# Reshaping a minibinder against a MarR family regulator

The starting design was a 73-residue helical minibinder that rested its second and third helices against a DNA-binding MarR family transcriptional regulator. None of these binders was made or tested: all structures and binding effects are predictions.

Target sequence: MSRYQASGYWYGEGRSVPEAVDLLNLMRKYREAERKMRAATRGSMGMNETDMSALRFLLAAHRKGLVPRQRDFAEELGISNASVSVLIDRLCRDGYAERIVHPADRRSVGIVPTDYSDTDVRGTLHRMHEQMMDAVCTLSEAERVAVAKFLKAMIRSVEIEDEPSQPSRGKSQMAESTASSR

Starting binder: SLEELEELLEQFERYYREDPEEFERLYEHYKPVIFREYLFMVISGDMDFSEYFVYERLFRIMDEYKEERRRRQ

Co-folded model of the target and the binder:
Amino acid sequence: MSRYQASGYWYGEGRSVPEAVDLLNLMRKYREAERKMRAATRGSMGMNETDMSALRFLLAAHRKGLVPRQRDFAEELGISNASVSVLIDRLCRDGYAERIVHPADRRSVGIVPTDYSDTDVRGTLHRMHEQMMDAVCTLSEAERVAVAKFLKAMIRSVEIEDEPSQPSRGKSQMAESTASSR
Amino acid sequence: SLEELEELLEQFERYYREDPEEFERLYEHYKPVIFREYLFMVISGDMDFSEYFVYERLFRIMDEYKEERRRRQ
């Protein structure tokens, strides 16, 4: 007769074995901690979403050896030339970019990135990643198998079932604008 | 991509030892880019740990070169 023992059974002696719900709550706590870490890292750059998109575009162009003009930012970001001009002024003022004479056309202005390094941010991220790797490397082979099995099951549980033959969002752009909400 | 990043690392490692003038050009071209791209990877939540380890090796070479250049004046 074992009524009223719903969640009261106990795993092995001498080791605190988490209940199943504790594992799910730990995943939630990890997601919250990672989100806060990413937000703090984003905050250390001191720029808004649009500025980050512009800087990302600038760095991608620079990697390819290209020097964008202001209009290239307007096209990439989908904003007005006036808005781009303000944005570029801000990046330059804050030390993320500078204006130069364009190398292909001395009458036009190009935008290039400046050097940037934050030793404190880099060091903090390095220590965090080292601690994560140390945690993984201390797991036994059997523990890694168990963790991998669990994480794969969790991933499967939240994946949306694919729909066969679903049209792309680009092809349904007119449908989205004419599709009234229900 | 990881492949492109690994190719960059191989270039850094080879030129650092074998061709200091070419390494300086490579270093100056990429130093405004590498740290910020790393930060964007962290912020986006798309942390690829294979790429992270390549970035760490790049940072190490770049730090060593910066230190050596500072000593030369």
């Amino acid at each position: 007769m074992s009524r009223y023992q719903a969640s009261g059974y106990w795993y092995g002696e001498g080791r605190s074995v988490p209940e199943a719900v504790d594992l799910l709550n730990l995943m939630r706590k990890y997601r919250e901690a990672e989100r806060k870490m990413r937000a703090a890292t984003r905050g250390s750059m001191g720029m808004n979403e649009t500025d980050m998109s512009a800087l990302r575009f600038l760095l991608a162009a620079h990697r390819k050896g290209l020097v964008p003009r202001q209009r290239d930012f307007a096209e990439e970001l989908g904003i007005s030339n006036a808005s781009v001009s303000v944005l570029i002024d801000r990046l330059c003022r804050d030390g993320y970019a500078e204006r130069i004479v364009h190398p292909a056309d001395r009458r036009s202005v190009g935008i290039v990135p400046t050097d940037y390094s934050d030793t404190d941010v880099r060091g903090t991220l390095h220590r965090m990643h080292e601690q994560m790797m140390d945690a993984v490397c201390t797991l036994s082979e059997a523990e890694r198998v168990a963790v991998a099995k669990f994480l794969k099951a969790m991933i499967r549980s939240v994946e949306i079932e694919d729909e066969p033959s679903q049209p792309s969002r680009g092809k349904s752009q007119m449908a989205e604008s004419t599709a009234s909400s229900r | 991509s990881l492949e492109e990043l690994e190719e960059l690392l191989e270039q850094f490692e080879r030129y650092y030892r074998e061709d200091p003038e070419e390494f300086e050009r490579l270093y100056e071209h990429y130093k405004p880019v590498i740290f910020r791209e790393y930060l964007f990877m962290v912020i986006s939540g798309d942390m690829d740990f294979s790429e992270y380890f390549v970035y760490e090796r790049l940072f190490r070479i770049m730090d060593e070169y910066k230190e050596e250049r500072r000593r030369r004046q």

Binder helix 2 ran from the target's His62 and Thr114–Asp118 loop to a largely hydrophobic patch around Met45, Met52, Leu55 and Leu59. Helix 3 lay along the target helix spanning Arg122 to Met133. Each step modified the best design so far. Below, changed residues always belong to the binder and their contact partners to the target.

## Along the two helices

Step 1 changed Pro32 to Tyr, Ile43 to Glu and Gly45 to Gln. The proline had rested on target Pro113, the isoleucine on Thr41, Arg42, Met45 and Met52, and the glycine had grazed Arg38. Computed binding went down sharply. Tyr32 and Gln45 added contacts and Glu43 formed a salt bridge with Arg42, but these probably could not repay the lost methionine packing and the binder's reduced hold through His29.

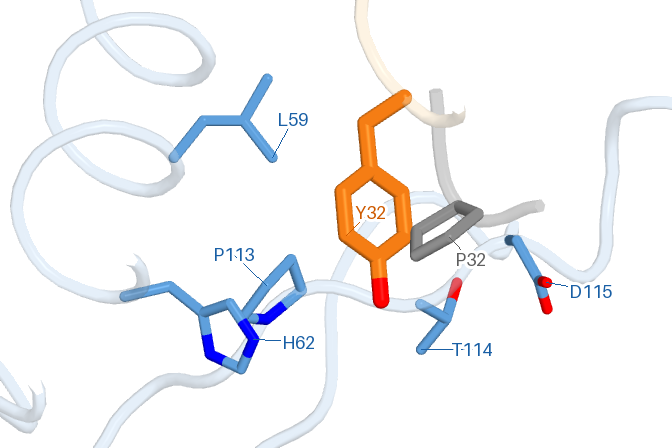
Pro32 to Tyr near target His62, Pro113 and Asp115, with the old side chain gray, the new one orange and target residues blue. Only one of the repeated predictions is pictured each time, with dashes for its possible hydrogen bonds; only those that persist from model to model count as bonds in the text.

Step 2 changed Glu56 to Thr, Phe59 to Trp and Asp63 to Glu on helix 3. Glu56 had hydrogen-bonded to target His126, while the others held Arg122. The variant scored far below the start. The Arg122 salt bridge survived, but the His126 hydrogen bond vanished and the binder shifted, perhaps to accommodate the larger ring.

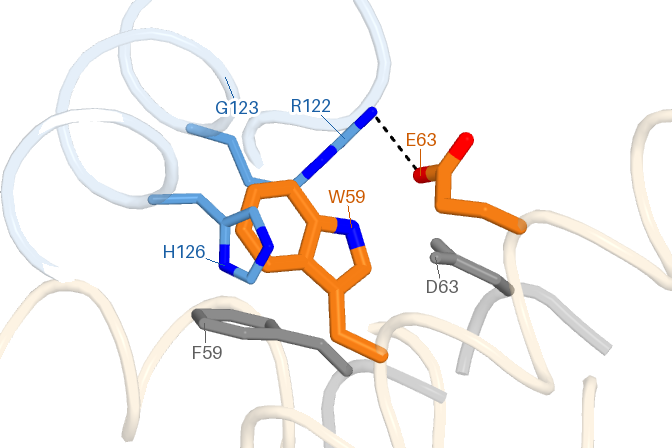
Phe59 to Trp and Asp63 to Glu beside target Arg122 and His126.

In step 3, Pro32 to Asn and Phe59 to Trp replaced residues lying against target Pro113 and Arg122, respectively. The modelled interaction got weaker. Asn32 bonded to the Tyr116 backbone, and the binder moved, losing contacts with His62 and Arg63 that may have mattered more.

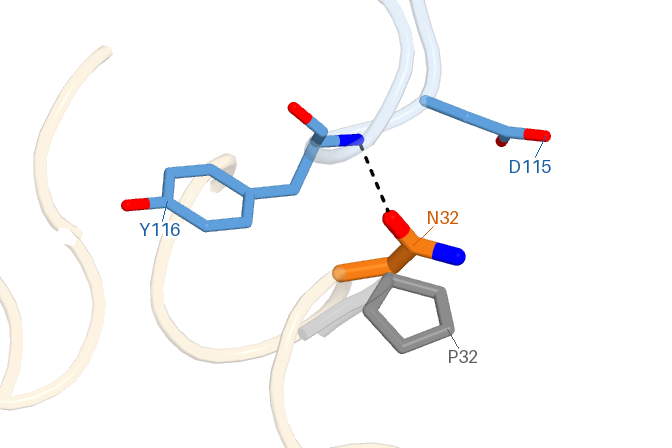
Pro32 to Asn near target Asp115 and Tyr116, with the old binder laid onto the new pose.

Step 4 changed Lys31 to Ser and Arg36 to Lys. Lys31 had formed a salt bridge with target Asp115, while Arg36 had touched Leu55, Leu59 and Tyr116 and hydrogen-bonded to Thr114. The modelled interface improved, and both changes were carried forward. Ser31 only brushed Asp115, so that bridge appeared dispensable. Lys36 kept the leucines and the Thr114 backbone bond and reached Tyr96, suggesting that its slimmer tip fitted well.

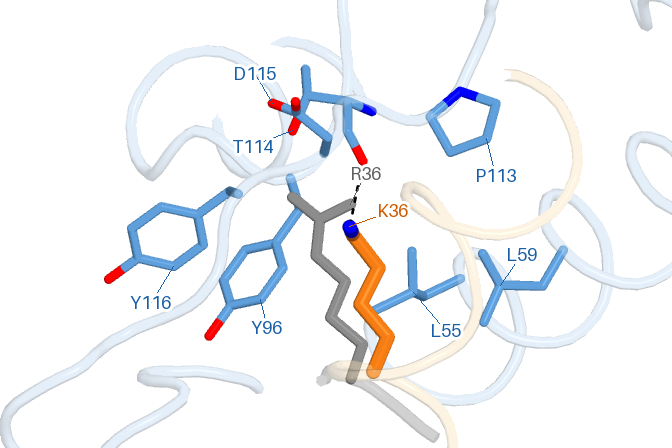
Arg36 to Lys among target Leu55, Leu59, Tyr96 and Thr114.

## The face and flanks of helix 2

Step 5 combined Ser31 to Arg, beside target Asp115, with Phe40 to Arg and Ile43 to Thr. Phe40 had nestled among target Met45, Met52, Leu55, Arg56 and Leu59, and Ile43 against Thr41, Arg42 and Met45. The modelled interaction got much weaker. Arg31 restored the salt bridge, but Arg40 found no lasting partner and the binder shifted. A charge was probably a poor substitute for a ring in such oily surroundings.

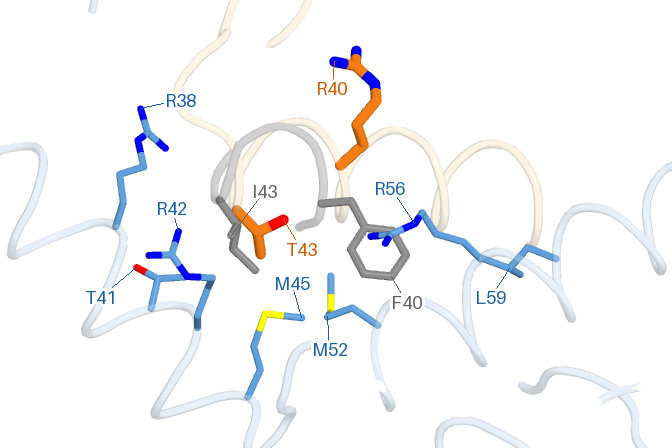
Ile43 to Thr and Phe40 to Arg near target Arg42, Met45, Met52 and Leu59.

Step 6 trimmed Tyr27 to Phe, Tyr38 to Phe and Ile43 to Ala. Tyr27 had hydrogen-bonded to target Asp115, Tyr38 had touched Leu125, and Ile43 had covered Thr41, Arg42 and Met45. Computed binding went down. Phe38 kept its contact, but Phe27 lacked the bonding hydroxyl and Ala43 reached only Arg42. Either loss could have been responsible.

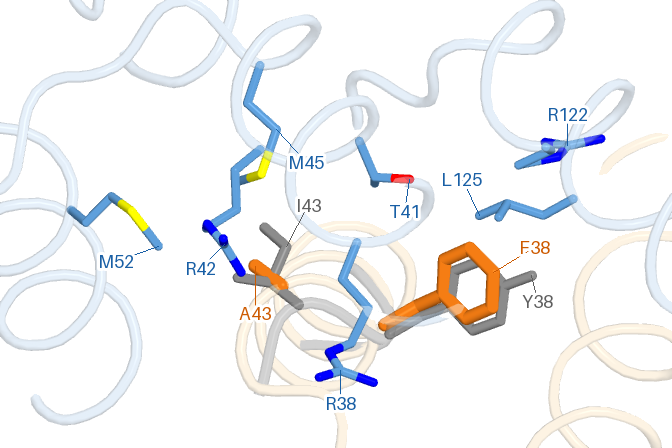
Ile43 to Ala and Tyr38 to Phe with target Thr41, Arg42, Met45 and Leu125.

Step 7 changed Glu28 to Arg, at the fringe of target His62, and Val33 to Leu, where valine had met His62 and Arg63. This design scored above the best so far and replaced it. Arg28 remained peripheral, while Leu33 also reached target Leu59, making extra hydrophobic packing a plausible, though not isolated, cause.

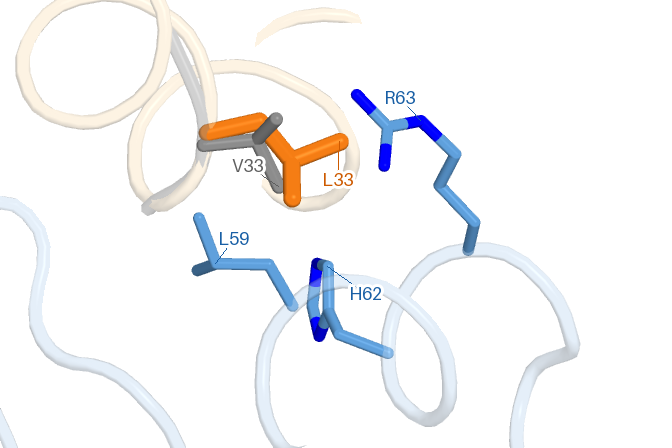
Val33 to Leu against target Leu59, His62 and Arg63.

Step 8 brought Phe35 to Leu, Glu37 to Ser and Phe59 to Leu. Phe35 had spanned target Tyr116, Ser117, Asp118 and Arg122, Glu37 had paired with Arg63, and Phe59 had leaned on Arg122. The modelled interface deteriorated. The leucine at 59 kept its partner, but Leu35 touched only Asp115 and Ser117, and Ser37 held nothing consistently. Reduced loop coverage and the missing salt bridge may both have contributed.

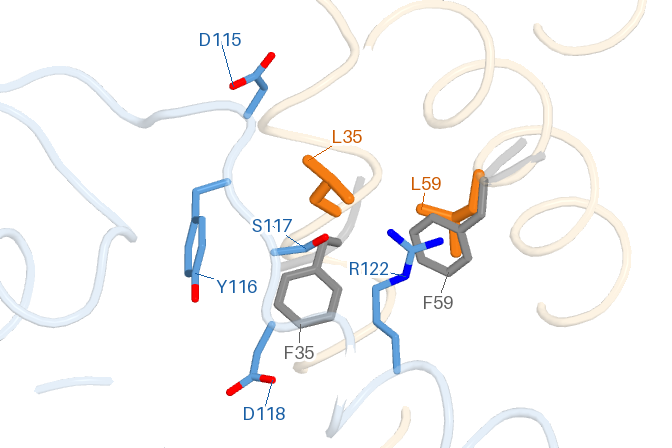
Phe35 to Leu and Phe59 to Leu by the target's Asp115–Asp118 stretch and Arg122.

Step 9 changed His29 to Lys, Ser44 to Asp and Met47 to Leu. His29 had touched target Arg63 and bonded through its backbone to His62, Ser44 had skimmed Arg38, and Met47 had no regular partner. Computed binding went up, and all three were kept. Lys29 preserved the backbone bond, Leu47 hardly reached His129, and Asp44 formed a salt bridge with Arg56. That charge pair at the rim of the hydrophobic patch may have helped.

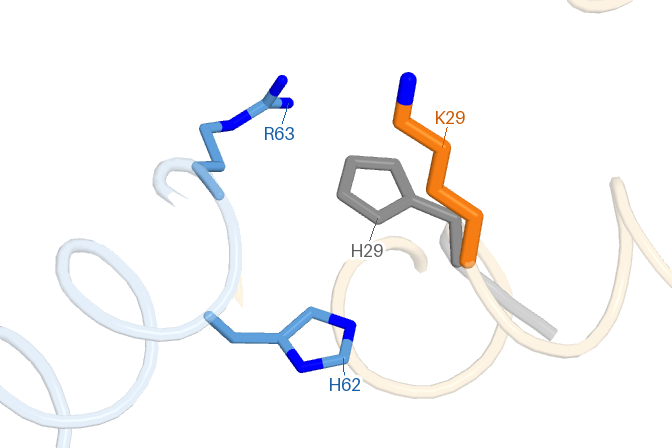
His29 to Lys beside target His62 and Arg63.

## Helix 3 and the target loop

In step 10, Phe49 to Arg replaced a ring lying on target His129, Met132 and Met133, and Asp63 to Ala replaced a salt-bridge partner of Arg122. The variant scored below the best design so far. Arg49 hydrogen-bonded to His129 but lost Met133, and Ala63 could not pair with Arg122. Binder Glu56 took up that pairing, apparently without compensating fully.

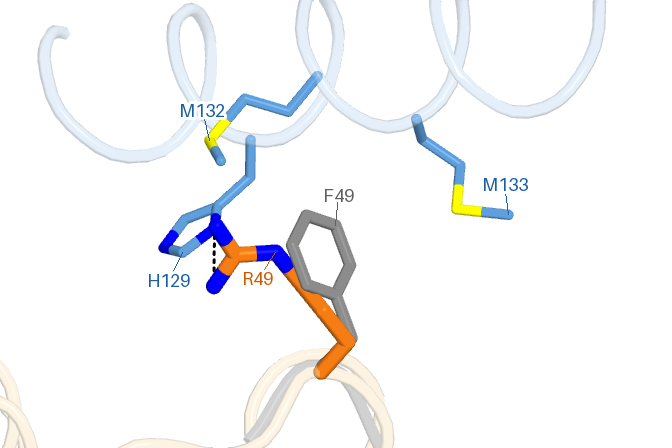
Phe49 to Arg against target His129, Met132 and Met133.

Step 11 paired Pro32 to Tyr with Glu37 to Val. The proline by now touched target His62, Pro113 and Thr114, and the glutamate paired with Arg63. The modelled interface deteriorated badly. Tyr32 added Asp115, but the salt bridge and binder Lys29's backbone bond to His62 disappeared. That bond had also gone in step 1, hinting that tyrosine crowded this corner.

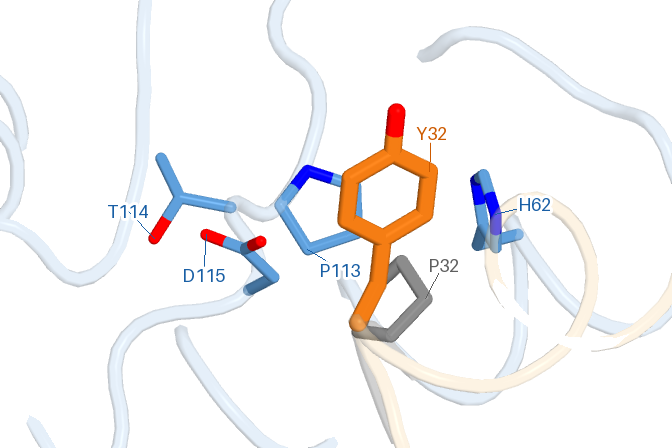
Pro32 to Tyr among target His62, Pro113, Thr114 and Asp115.

Step 12 changed Phe35 to Tyr, on the target loop and Arg122, and Ile43 to Val, against Thr41, Arg42 and Met52. Computed binding stayed about level, and neither change was adopted. Tyr35 gave up Tyr116 and Val43 gave up Met52, but retaining an aromatic ring and a branched hydrophobic side chain seemed sufficient.

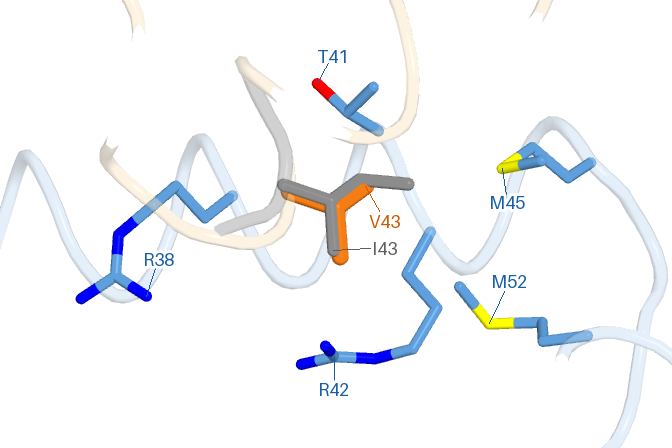
Ile43 to Val near target Thr41, Arg42 and Met52.

## Around the target's methionines and Arg122

Step 13 changed Lys29 to Thr, Phe40 to Trp and Phe59 to Trp, at residues contacting target His62, the hydrophobic patch and Arg122, respectively. The result scored far below the best design so far. Thr29 and Trp59 kept those partners, while Trp40 lost Met45, and binder Ile43 lost its backbone bond to Arg38. The bigger rings may have disturbed the fit, though the contacts hardly explain so large a drop.

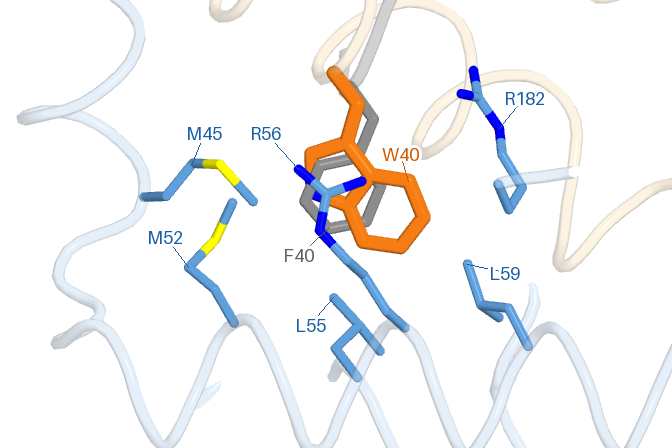
Phe40 to Trp among target Met45, Met52, Leu55, Arg56 and Leu59.

Step 14 combined Asp44 to Gly, Phe49 to Ser and Phe59 to Trp. The old residues had engaged target Arg56, the surface around Met132, and Arg122, respectively. The modelled interaction got far weaker. The binder could not be placed reliably, so its contacts are unknown, but removing a salt bridge and a hydrophobic anchor together was a plausible cause.

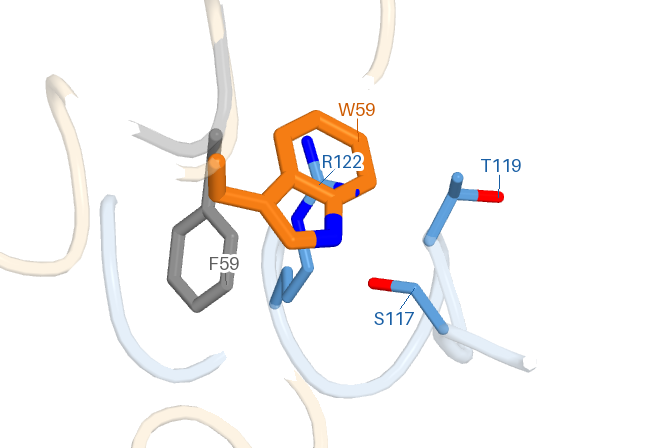
Phe59 to Trp near target Ser117, Thr119 and Arg122, with the variant laid onto the earlier design's pose.

Step 15 reverted Lys29 to His and Leu33 to Val, both beside target His62, and changed Phe40 to Gly in the hydrophobic patch. Computed binding went down steeply. His29 and Val33 still reached His62, but Gly40 made no stable contact. Glycine probably left a hollow where the ring had been and may also have loosened the helix.

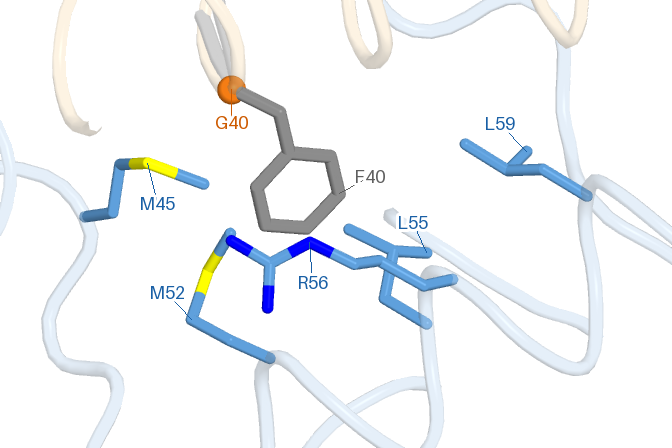
Phe40 to Gly facing target Met45, Met52, Leu55, Arg56 and Leu59.

Step 16 enlarged Leu39 to Phe and Phe59 to Tyr, which had touched target Met45 and Arg122, respectively. The modelled interaction got weaker. Both contacts persisted, and Phe39 added Thr41, Met52 and Val121, but binder Phe35, Lys36 and Phe40 each lost some packing. The new ring may have gained ground at its neighbours' expense.

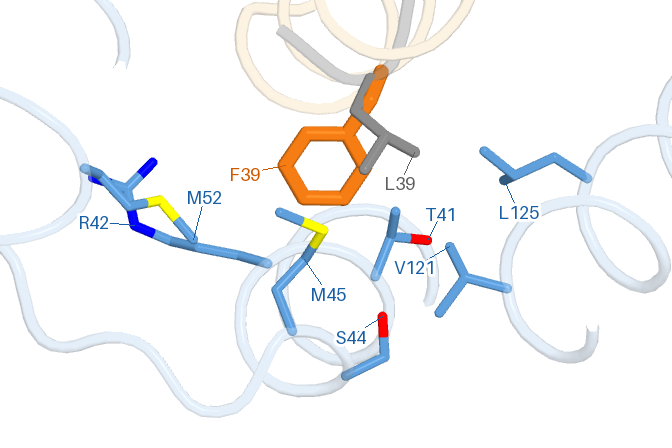
Leu39 to Phe among target Thr41, Met45, Met52 and Val121.

Step 17 changed Ile43 to Glu and Glu56 to His. The isoleucine had lain on target Thr41, Arg42 and Met52, and the glutamate had hydrogen-bonded to His126. The modelled interface deteriorated severely. His56 touched His126 without that bond, and Glu43 again traded packing for a salt bridge to Arg42. As in step 1, the site seemed to prefer a nonpolar side chain despite the nearby charge.

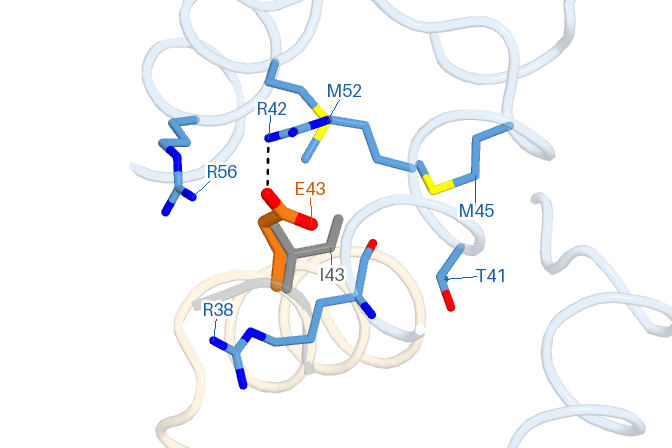
Ile43 to Glu beside target Thr41, Arg42 and Met52.

Step 18 changed Lys36 to Tyr and Phe40 to Leu. The lysine had contacted target Leu59, Tyr96 and Thr114, and the phenylalanine had spanned the hydrophobic patch. This variant scored far below the best design so far. Tyr36 gained packing and a bond to the Gly95 backbone, but Leu40 retained only Leu55 and Arg56. Leucine was probably too small to cover the patch.

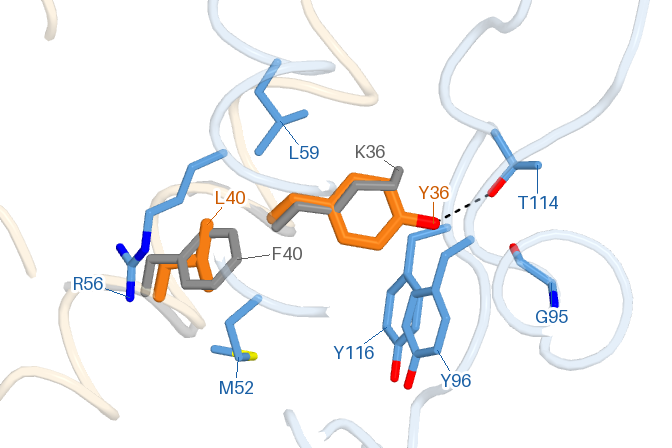
Lys36 to Tyr and Phe40 to Leu with target Met52, Arg56, Leu59, Gly95 and Tyr96.

## The interface as a whole

The best design overall came from step 9 and scored far above the start, with a confidently predicted interface. It carried Glu28 to Arg, His29 to Lys, Lys31 to Ser, Val33 to Leu, Arg36 to Lys, Ser44 to Asp and Met47 to Leu.

Final binder: SLEELEELLEQFERYYREDPEEFERLYRKYSPLIFKEYLFMVIDGDLDFSEYFVYERLFRIMDEYKEERRRRQ

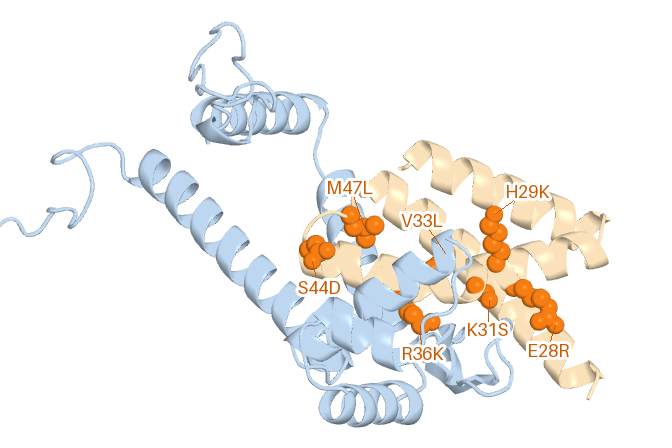
The final complex, with the target pale blue, the binder pale orange and side chains that differ from the start as orange spheres.

Because every step combined changes, preferences at single positions remain inferences. The predictions favored a closely fitted hydrophobic core on the binder: Phe40 across the target's methionines and leucines, isoleucine or valine at 43, an aromatic ring at 35 on the target loop, and Phe49 on target Met132 and Met133. Nearby, they favored binder Pro32, Leu33, Leu39 and Phe59, with Lys36 bonding to the target's Thr114 backbone. At the rim, they favored acidic binder residues at 37, 44 and 63, facing target Arg63, Arg56 and Arg122, respectively, and Glu56 facing target His126.

The predictions argued against replacing binder Phe40, putting polar or tiny side chains at 43 or 49, and adding bulk at 32, 39 or 59. New contacts generally failed to raise computed binding when they came at the cost of the existing hydrophobic fit.